Designing a minibinder against ScpB

The target is the SMC-Scp complex subunit ScpB from a Saprospiraceae bacterium.

Target sequence: MSTLEQHIEVIIFTADSPVTSDFISEMLSQIHGSTITPQQVEDHINNIRKRYDDSNAIFDIFPIAGGFQLLTKKVYDPVITHVQSNLNKKRLSPAALETLSIVVYRQPVTKAVIESIRGVNSDYALQKLLEKGLVKIIGRSDDAGRPLLYAAGNGFLEHFGLNDLNDLPKLKEFKAPEESIGTPILEEE

Starting binder: DVLAYLLRALAEYGRNGFDRETYRRLRRAVDANLAEARRRGDSFLEEELRVFRRIVIRIGEEDFNR

Backbone model:
């Protein structure tokens, strides 16, 4: 068992995003005080992958975005998705998802505008989104009747794992690597 | 989470203005992830993405066909 091979594995295991063989070789050359080449890194990665195959590991090292990342095997995506859906997710009905999408895009927005886009009544969907904190009332419109204005609630950030609406990435700036199973596939330029 | 990422992108586009190029990029991203969900057999995600796709199309029709 190679100490070098274990160090390569640990770097990949602890990384939050794909790491290149160039980066790994540079880091390990510094640690070991001798030249370790990117080709040596890749050869060791192949040995690690064989070990994962031989042991029927639930994960593998995937080449992603010019680097390497440890991810669960795709065959387990249905199990993972099912468990995550049942453990702690606030599930949204189709109606609630449609309504939330309109609110986050059009905010501040009235119920009348939401219903115009959906083509159906949205009272129940709005009630449920308000209860979950995904939507909030931020005031009233100056239009006739002074209808309520809706916006994304603070629970929207929590439900979707955000710290602040100002932290929303632009689609163009957010690289859509396959860094983990379930990461969005986005067009890159 | 794929849906969370796409909703964040939609919210950002609403805040900064939504043009035809940005709309096309969002549409392509939704379609690509829907195809991947189908390929993986992830029927729950597939249903969510179909619903989201419908709304994105409606938004595009409102903003770019008028």
């Amino acid at each position: 068992m190679s100490t070098l091979e274990q160090h390569i594995e640990v770097i990949i295991f602890t990384a939050d995003s794909p790491v290149t063989s160039d980066f790994i070789s540079e880091m390990l050359s510094q640690i070991h005080g001798s030249t370790i080449t990117p080709q040596q890194v890749e050869d060791h990665i192949n040995n690690i992958r064989k070990r994962y195959d031989d042991s029927n590991a639930i994960f593998d090292i995937f080449p992603i975005a010019g680097g390497f990342q440890l991810l669960t095997k795709k065959v387990y995506d249905p199990v993972i998705t099912h468990v995550q859906s049942n453990l702690n997710k606030k599930r949204l009905s189709p109606a609630a998802l449609e309504t939330l999408s309109i609110v986050v895009y059009r905010q501040p927005v009235t119920k009348a505008v939401i219903e115009s886009i959906r083509g159906v009544n949205s009272d129940y969907a709005l009630q449920k989104l308000l209860e979950k904190g995904l939507v909030k009332i931020i005031g009233r419109s100056d239009d006739a009747g002074r209808p309520l204005l809706y916006a994304a609630g603070n629970g929207f950030l929590e439900h979707f794992g955000l710290n602040d609406l100002n932290d929303l990435p632009k689609l163009k700036e957010f690289k859509a690597p396959e860094e983990s199973i379930g990461t969005p596939i986005l067009e890159e330029e | 989470d794929v849906l969370a990422y796409l909703l964040r992108a939609l919210a950002e586009y609403g805040r900064n203005g939504f043009d035809r190029e940005t709309y096309r990029r969002l549409r392509r991203a939704v379609d690509a992830n829907l195809a991947e969900a189908r390929r993986r057999g992830d029927s729950f995600l597939e249903e969510e993405l179909r619903v989201f796709r419908r709304i994105v199309i409606r938004i595009g029709e409102e903003d770019f066909n008028r």

All structures and binding outcomes here are computed predictions, and none has been checked by experiment.

What does E62I, in the binder's third helix, do? Prediction: binding is essentially unchanged. The glutamate only grazes target R106, S116 and I117, while the isoleucine settles against I117. Elsewhere, binder V2 loses a backbone hydrogen bond to target G182. The new hydrophobic contact brings no net gain, and the starting design remains the parent.

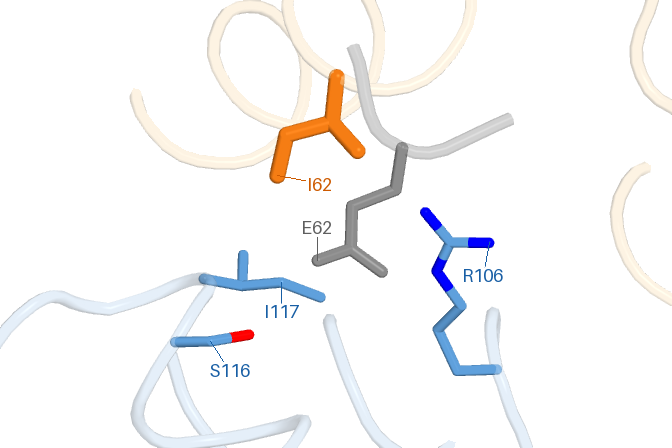
E62I near target R106, S116 and I117, with the old side chain gray, the new one orange and target residues blue. In every panel, a dashed line is a polar contact in that particular model; the text follows the consensus of the predictions, so the two can differ.

What about E48D, in the same helix? Prediction: binding improves. The glutamate only brushes target L97, but the shorter aspartate rests against it and forms a salt bridge with target R91. Binder E47 also pairs with R91, and binder L7 reaches L97, though V2 loses its backbone hydrogen bond. The charge is the same, so the gain probably comes from placing it better. This variant becomes the parent.

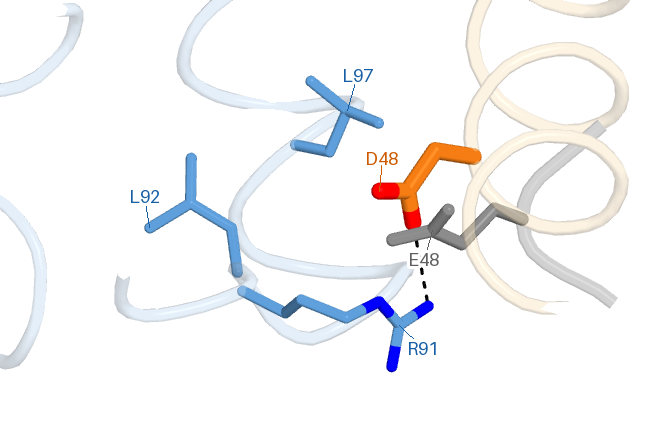
E48D with target R91, L92 and L97.

How does G14A, in the first helix, fare? Prediction: binding is reduced. The added methyl group meets target Y105, which the glycine hardly reached. But the binder shifts, and its L7, L10 and A11 lose contact with target L97, S101 and V104, respectively. There may be too little room here for even a small side chain.

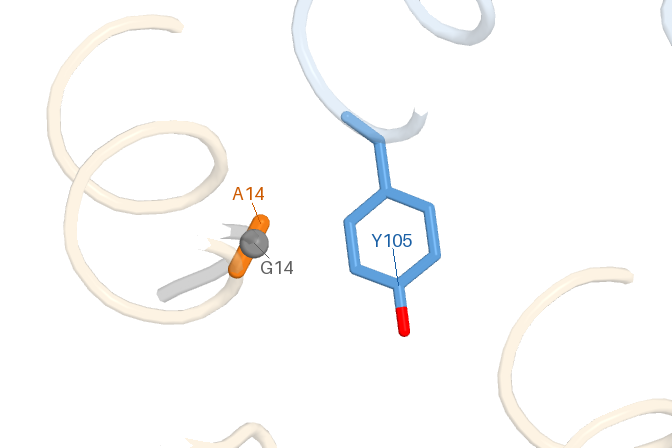
G14A beside target Y105, with the old binder laid onto the new pose.

What happens with R53I, in the third helix? Prediction: the substitution weakens binding. The arginine skims target L186, and the isoleucine makes no lasting contact with the target. The binder moves, and the neighbouring binder F52 leaves target S101, so the cost may be indirect.

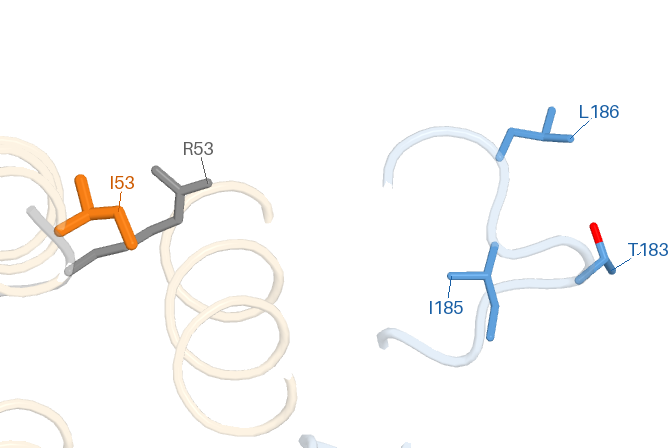
R53I with target T183, I185 and L186.

And D48L+D63Q, both in the third helix? Prediction: binding is greatly reduced, and the binder can no longer be placed reliably. In the parent, D48 pairs with target R91, while D63 forms a salt bridge with target R106 and a hydrogen bond with target Y105. Neither replacement is charged, so losing both salt bridges is a plausible cause, though the two effects cannot be separated.

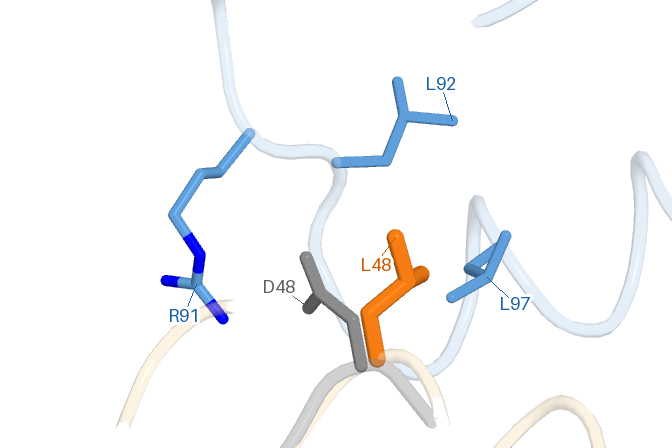
D48L with target R91, L92 and L97, the variant laid onto the parent's pose.

What comes of F52H+R53Y, in the middle of that helix? Prediction: binding weakens sharply, again with no dependable placement. The parent's F52 lies against target S101, and its R53 is just within reach of target L186. A smaller, more polar ring at 52 might disturb the interface or the binder's own core, but the tyrosine could be responsible too.

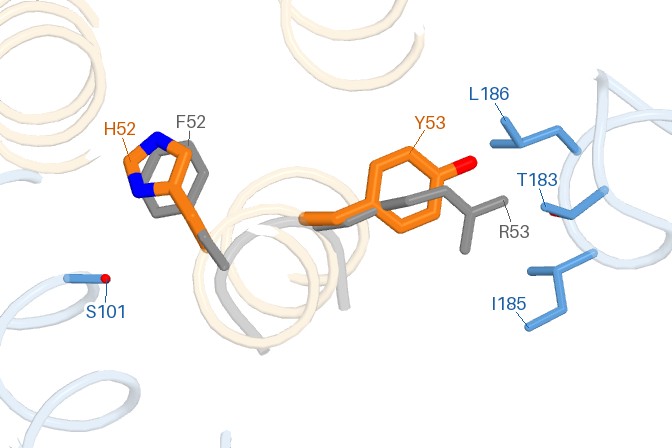
F52H+R53Y with target S101, T183, I185 and L186, the variant laid onto the parent's pose.

Does D1S, at the binder's N-terminus, matter? Prediction: binding stays about the same. The aspartate has no stable contact with the target, and the serine only grazes target F160. The parent is kept.

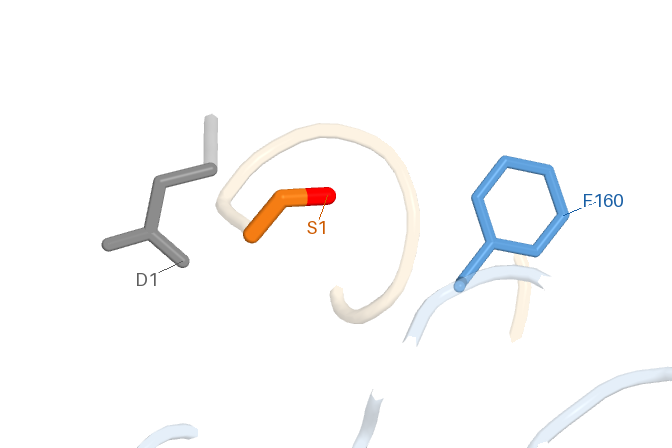
D1S near target F160.

What is the effect of Y5I, in the first helix? Prediction: binding is largely unaffected. The tyrosine touches target P169 and F174, and the isoleucine keeps only F174 as the binder shifts. A smaller hydrophobic side chain seems tolerated here, but it is not carried forward.

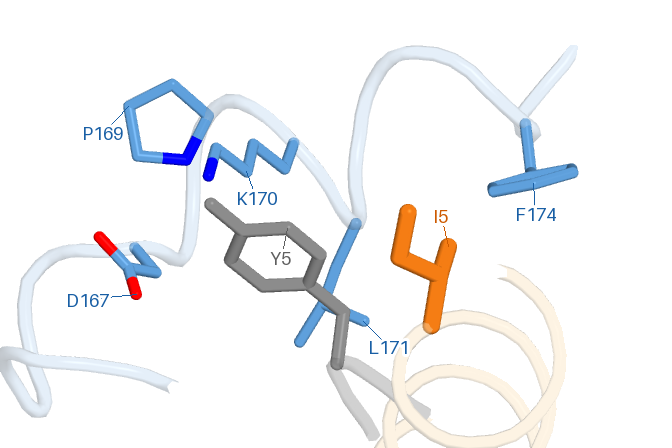
Y5I with target P169, L171 and F174.

How about R25K+R58E, in the second and third helices? Prediction: the pair weakens binding. R25 leans on target L171, a contact the lysine lacks. R58 lies against target I117 and hydrogen-bonds to the backbone of target I117 and R118, whereas the glutamate only brushes I117. Binder Y5 also loses target F174. Glutamate cannot donate hydrogen bonds to backbone carbonyls, which makes R58E a suspect, although this variant does not isolate it.

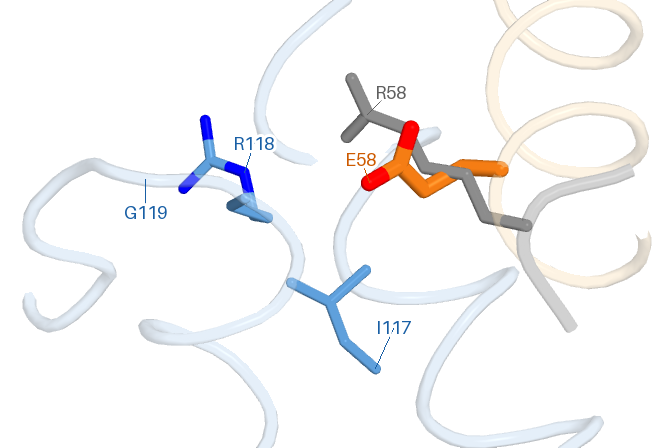
R58E with target I117, R118 and G119.

What does A11V do in the first helix? Prediction: binding is weaker. The alanine sits against target V104, and the valine adds target F156. Yet the binder shifts, and its F52 comes away from target S101. As at position 14, extra bulk seems to disturb a close fit.

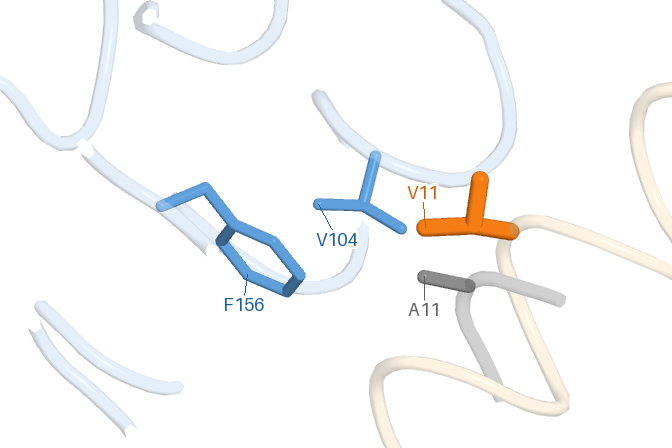
A11V with target V104 and F156.

Next, what of D31F, in the second helix? Prediction: binding falls steeply. The aspartate is in marginal contact with target L186, and the phenylalanine finds no steady partner. The binder moves, and its L3, R8 and F52 lose target L97, L162 and S101, respectively, while its E47 gains target P94. The contacts do not explain why such a peripheral substitution moves the binder.

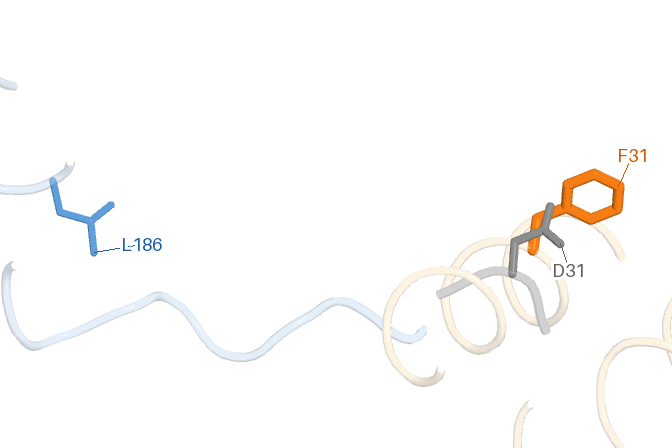
D31F near target L186.

How does V2A+Y5F, in the first helix, turn out? Prediction: the pair strengthens binding. Neither valine nor alanine at position 2 holds a contact with the target. F5 keeps target P169 and F174 and adds target S17 and P18, in a shifted pose where binder I55 leaves target S101. Dropping the hydroxyl may let the ring nestle among these mostly nonpolar residues, but V2A could also contribute. Both substitutions pass into the new parent.

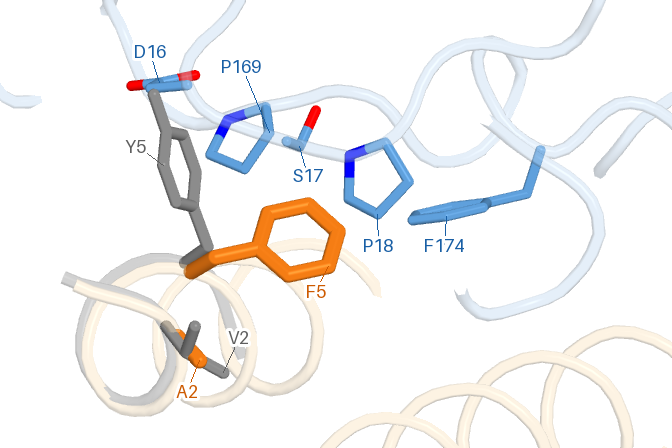
Y5F+V2A with target S17, P18, P169 and F174, the old binder laid onto the new pose.

What follows from R58Y, in the third helix? Prediction: binding is much weaker. The tyrosine still lies against target I117, but the arginine's hydrogen bond to that residue's backbone is gone. The binder shifts, and a salt bridge from binder R28 to target E187 does not make up the loss. Together with the R58E variant, this suggests that the position needs arginine's long reach and hydrogen-bond donors.

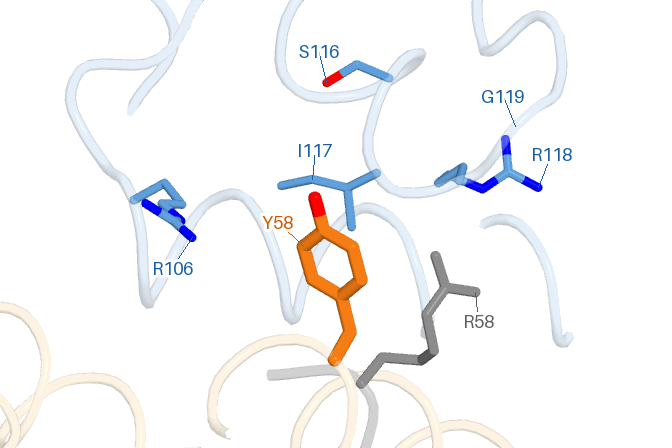
R58Y with target S116, I117, R118 and G119.

What about F18R, in the loop after the first helix? Prediction: binding is improved. Both side chains rest against target Y105, and arginine can engage an aromatic ring through a cation-π interaction. As the binder shifts, its Y13 moves from target L171 to Y105. However, R18 sits near the like charge of target R106, and binder D63 loses its salt bridge to that residue. A better fit around Y105 may outweigh these costs. This variant is now the parent.

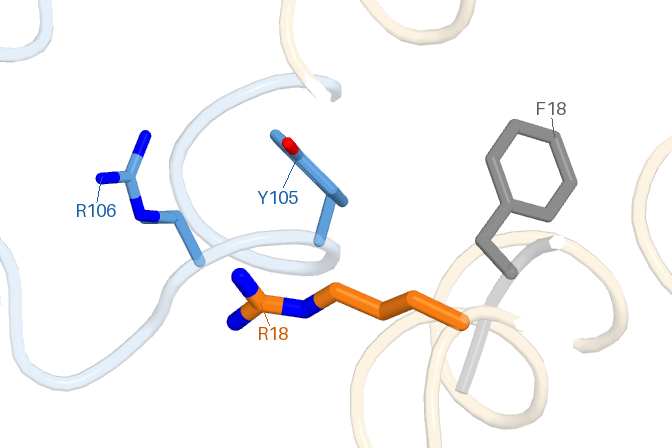
F18R with target Y105 and R106.

What does R8H+I55M, in the first and third helices, change? Prediction: binding is about level with the parent. H8 keeps the arginine's contact with target L168 and adds target L165. M55 keeps the isoleucine's contacts with target E98 and I102 and adds target S101, which binder L7 gives up. Touching more residues brings no clear benefit, and the parent stays.

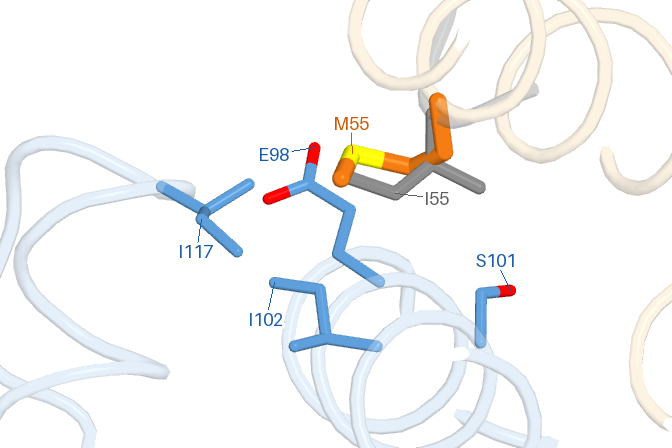
I55M with target E98, S101, I102 and I117.

Does N33H, in the second helix, make a difference? Prediction: binding is effectively the same. The binder shifts, but neither asparagine nor histidine holds on to the target, so the substitution has little to act on. It is not kept.

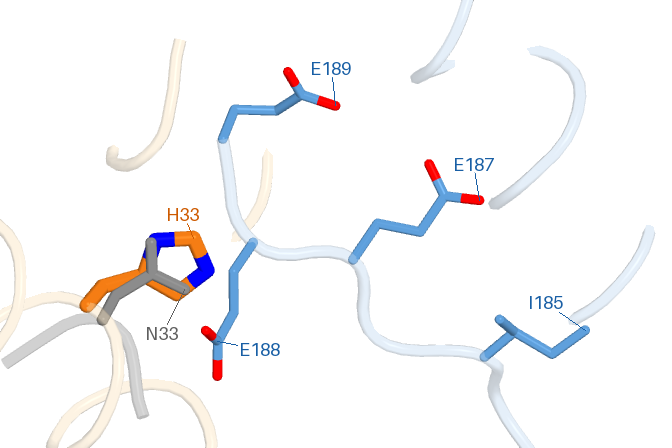
N33H with target I185, E187, E188 and E189.

How does E12D+R25K, in the first and second helices, compare? Prediction: there is no clear change in binding. E12 lies against target L171, while the shorter aspartate only skirts target P169, K170 and L171. K25 brushes L171, where the arginine has no steady contact in this parent. Both substitutions preserve charge, and neither is carried forward.

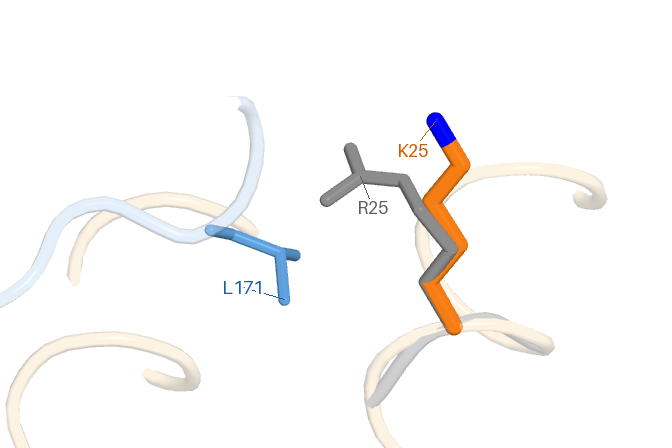
R25K near target L171, with the old binder laid onto the new pose.

What about R25L+N33H, both in the second helix? Prediction: binding is unchanged overall. Neither original residue holds a contact, whereas L25 meets target L171 and H33 meets target F174. These pairings are chemically reasonable, but this stretch of the target seems to offer little reward for them. The parent stands.

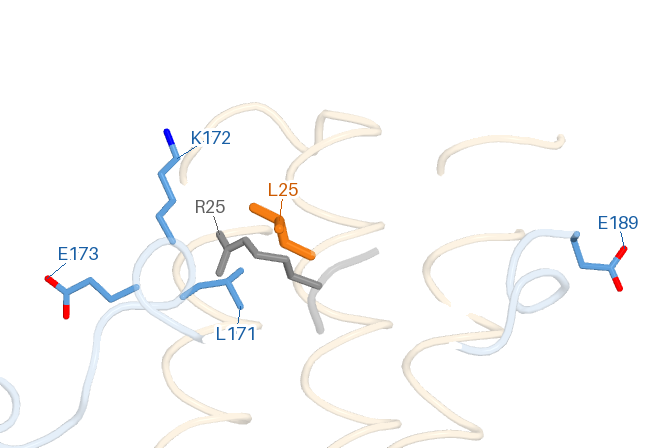
R25L with target L171, K172, E173 and E189.

The best design carries V2A+Y5F+F18R+E48D and is predicted to bind far better than the starting design, with a confidently modelled interface.

Final binder: DALAFLLRALAEYGRNGRDRETYRRLRRAVDANLAEARRRGDSFLEEDLRVFRRIVIRIGEEDFNR

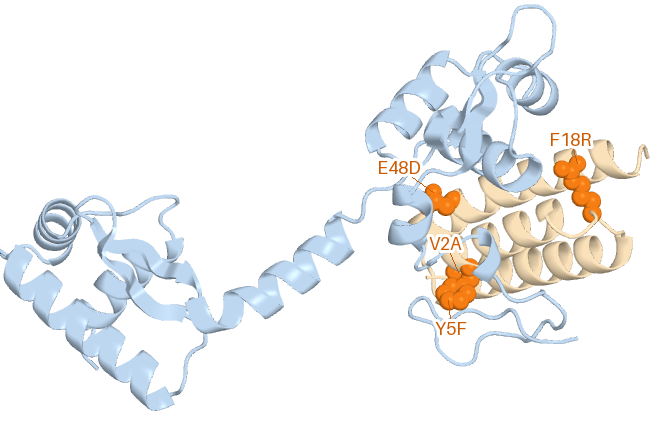
The final complex, with the target pale blue, the binder pale orange and the side chains that differ from the start shown as orange spheres.

The predictions favor a binder whose first and third helices lie closely against the target's helical surface. Hydrophobic binder residues L3, A4, L7, L10, A11, V51, F52 and I55 cover target P94, L97, S101, I102, V104, F156 and F160, though many of these positions were never varied. Small residues are preferred at binder positions 11 and 14. Phenylalanine at 5 is favored together with alanine at 2, although neither holds a steady target contact in the final model.

Around that core, the models favor well-placed polar groups. Binder E47 and D48 pair with target R91, with aspartate preferred over glutamate at 48, and binder R54 pairs with target E98. Arginine suits binder position 58, where it reaches the target backbone at I117 or R118. Target Y105 gathers binder L10, Y13, R18, I59 and D63, the last through a hydrogen bond.

The predictions argue against adding bulk at binder positions 11 and 14, replacing R58, removing the charges at 48 and 63 together, combining F52H with R53Y, or putting phenylalanine at 31 or isoleucine at 53. Extra contacts at the edge of the site earn little on their own, and they can accompany a loss in predicted binding when the central helices are displaced.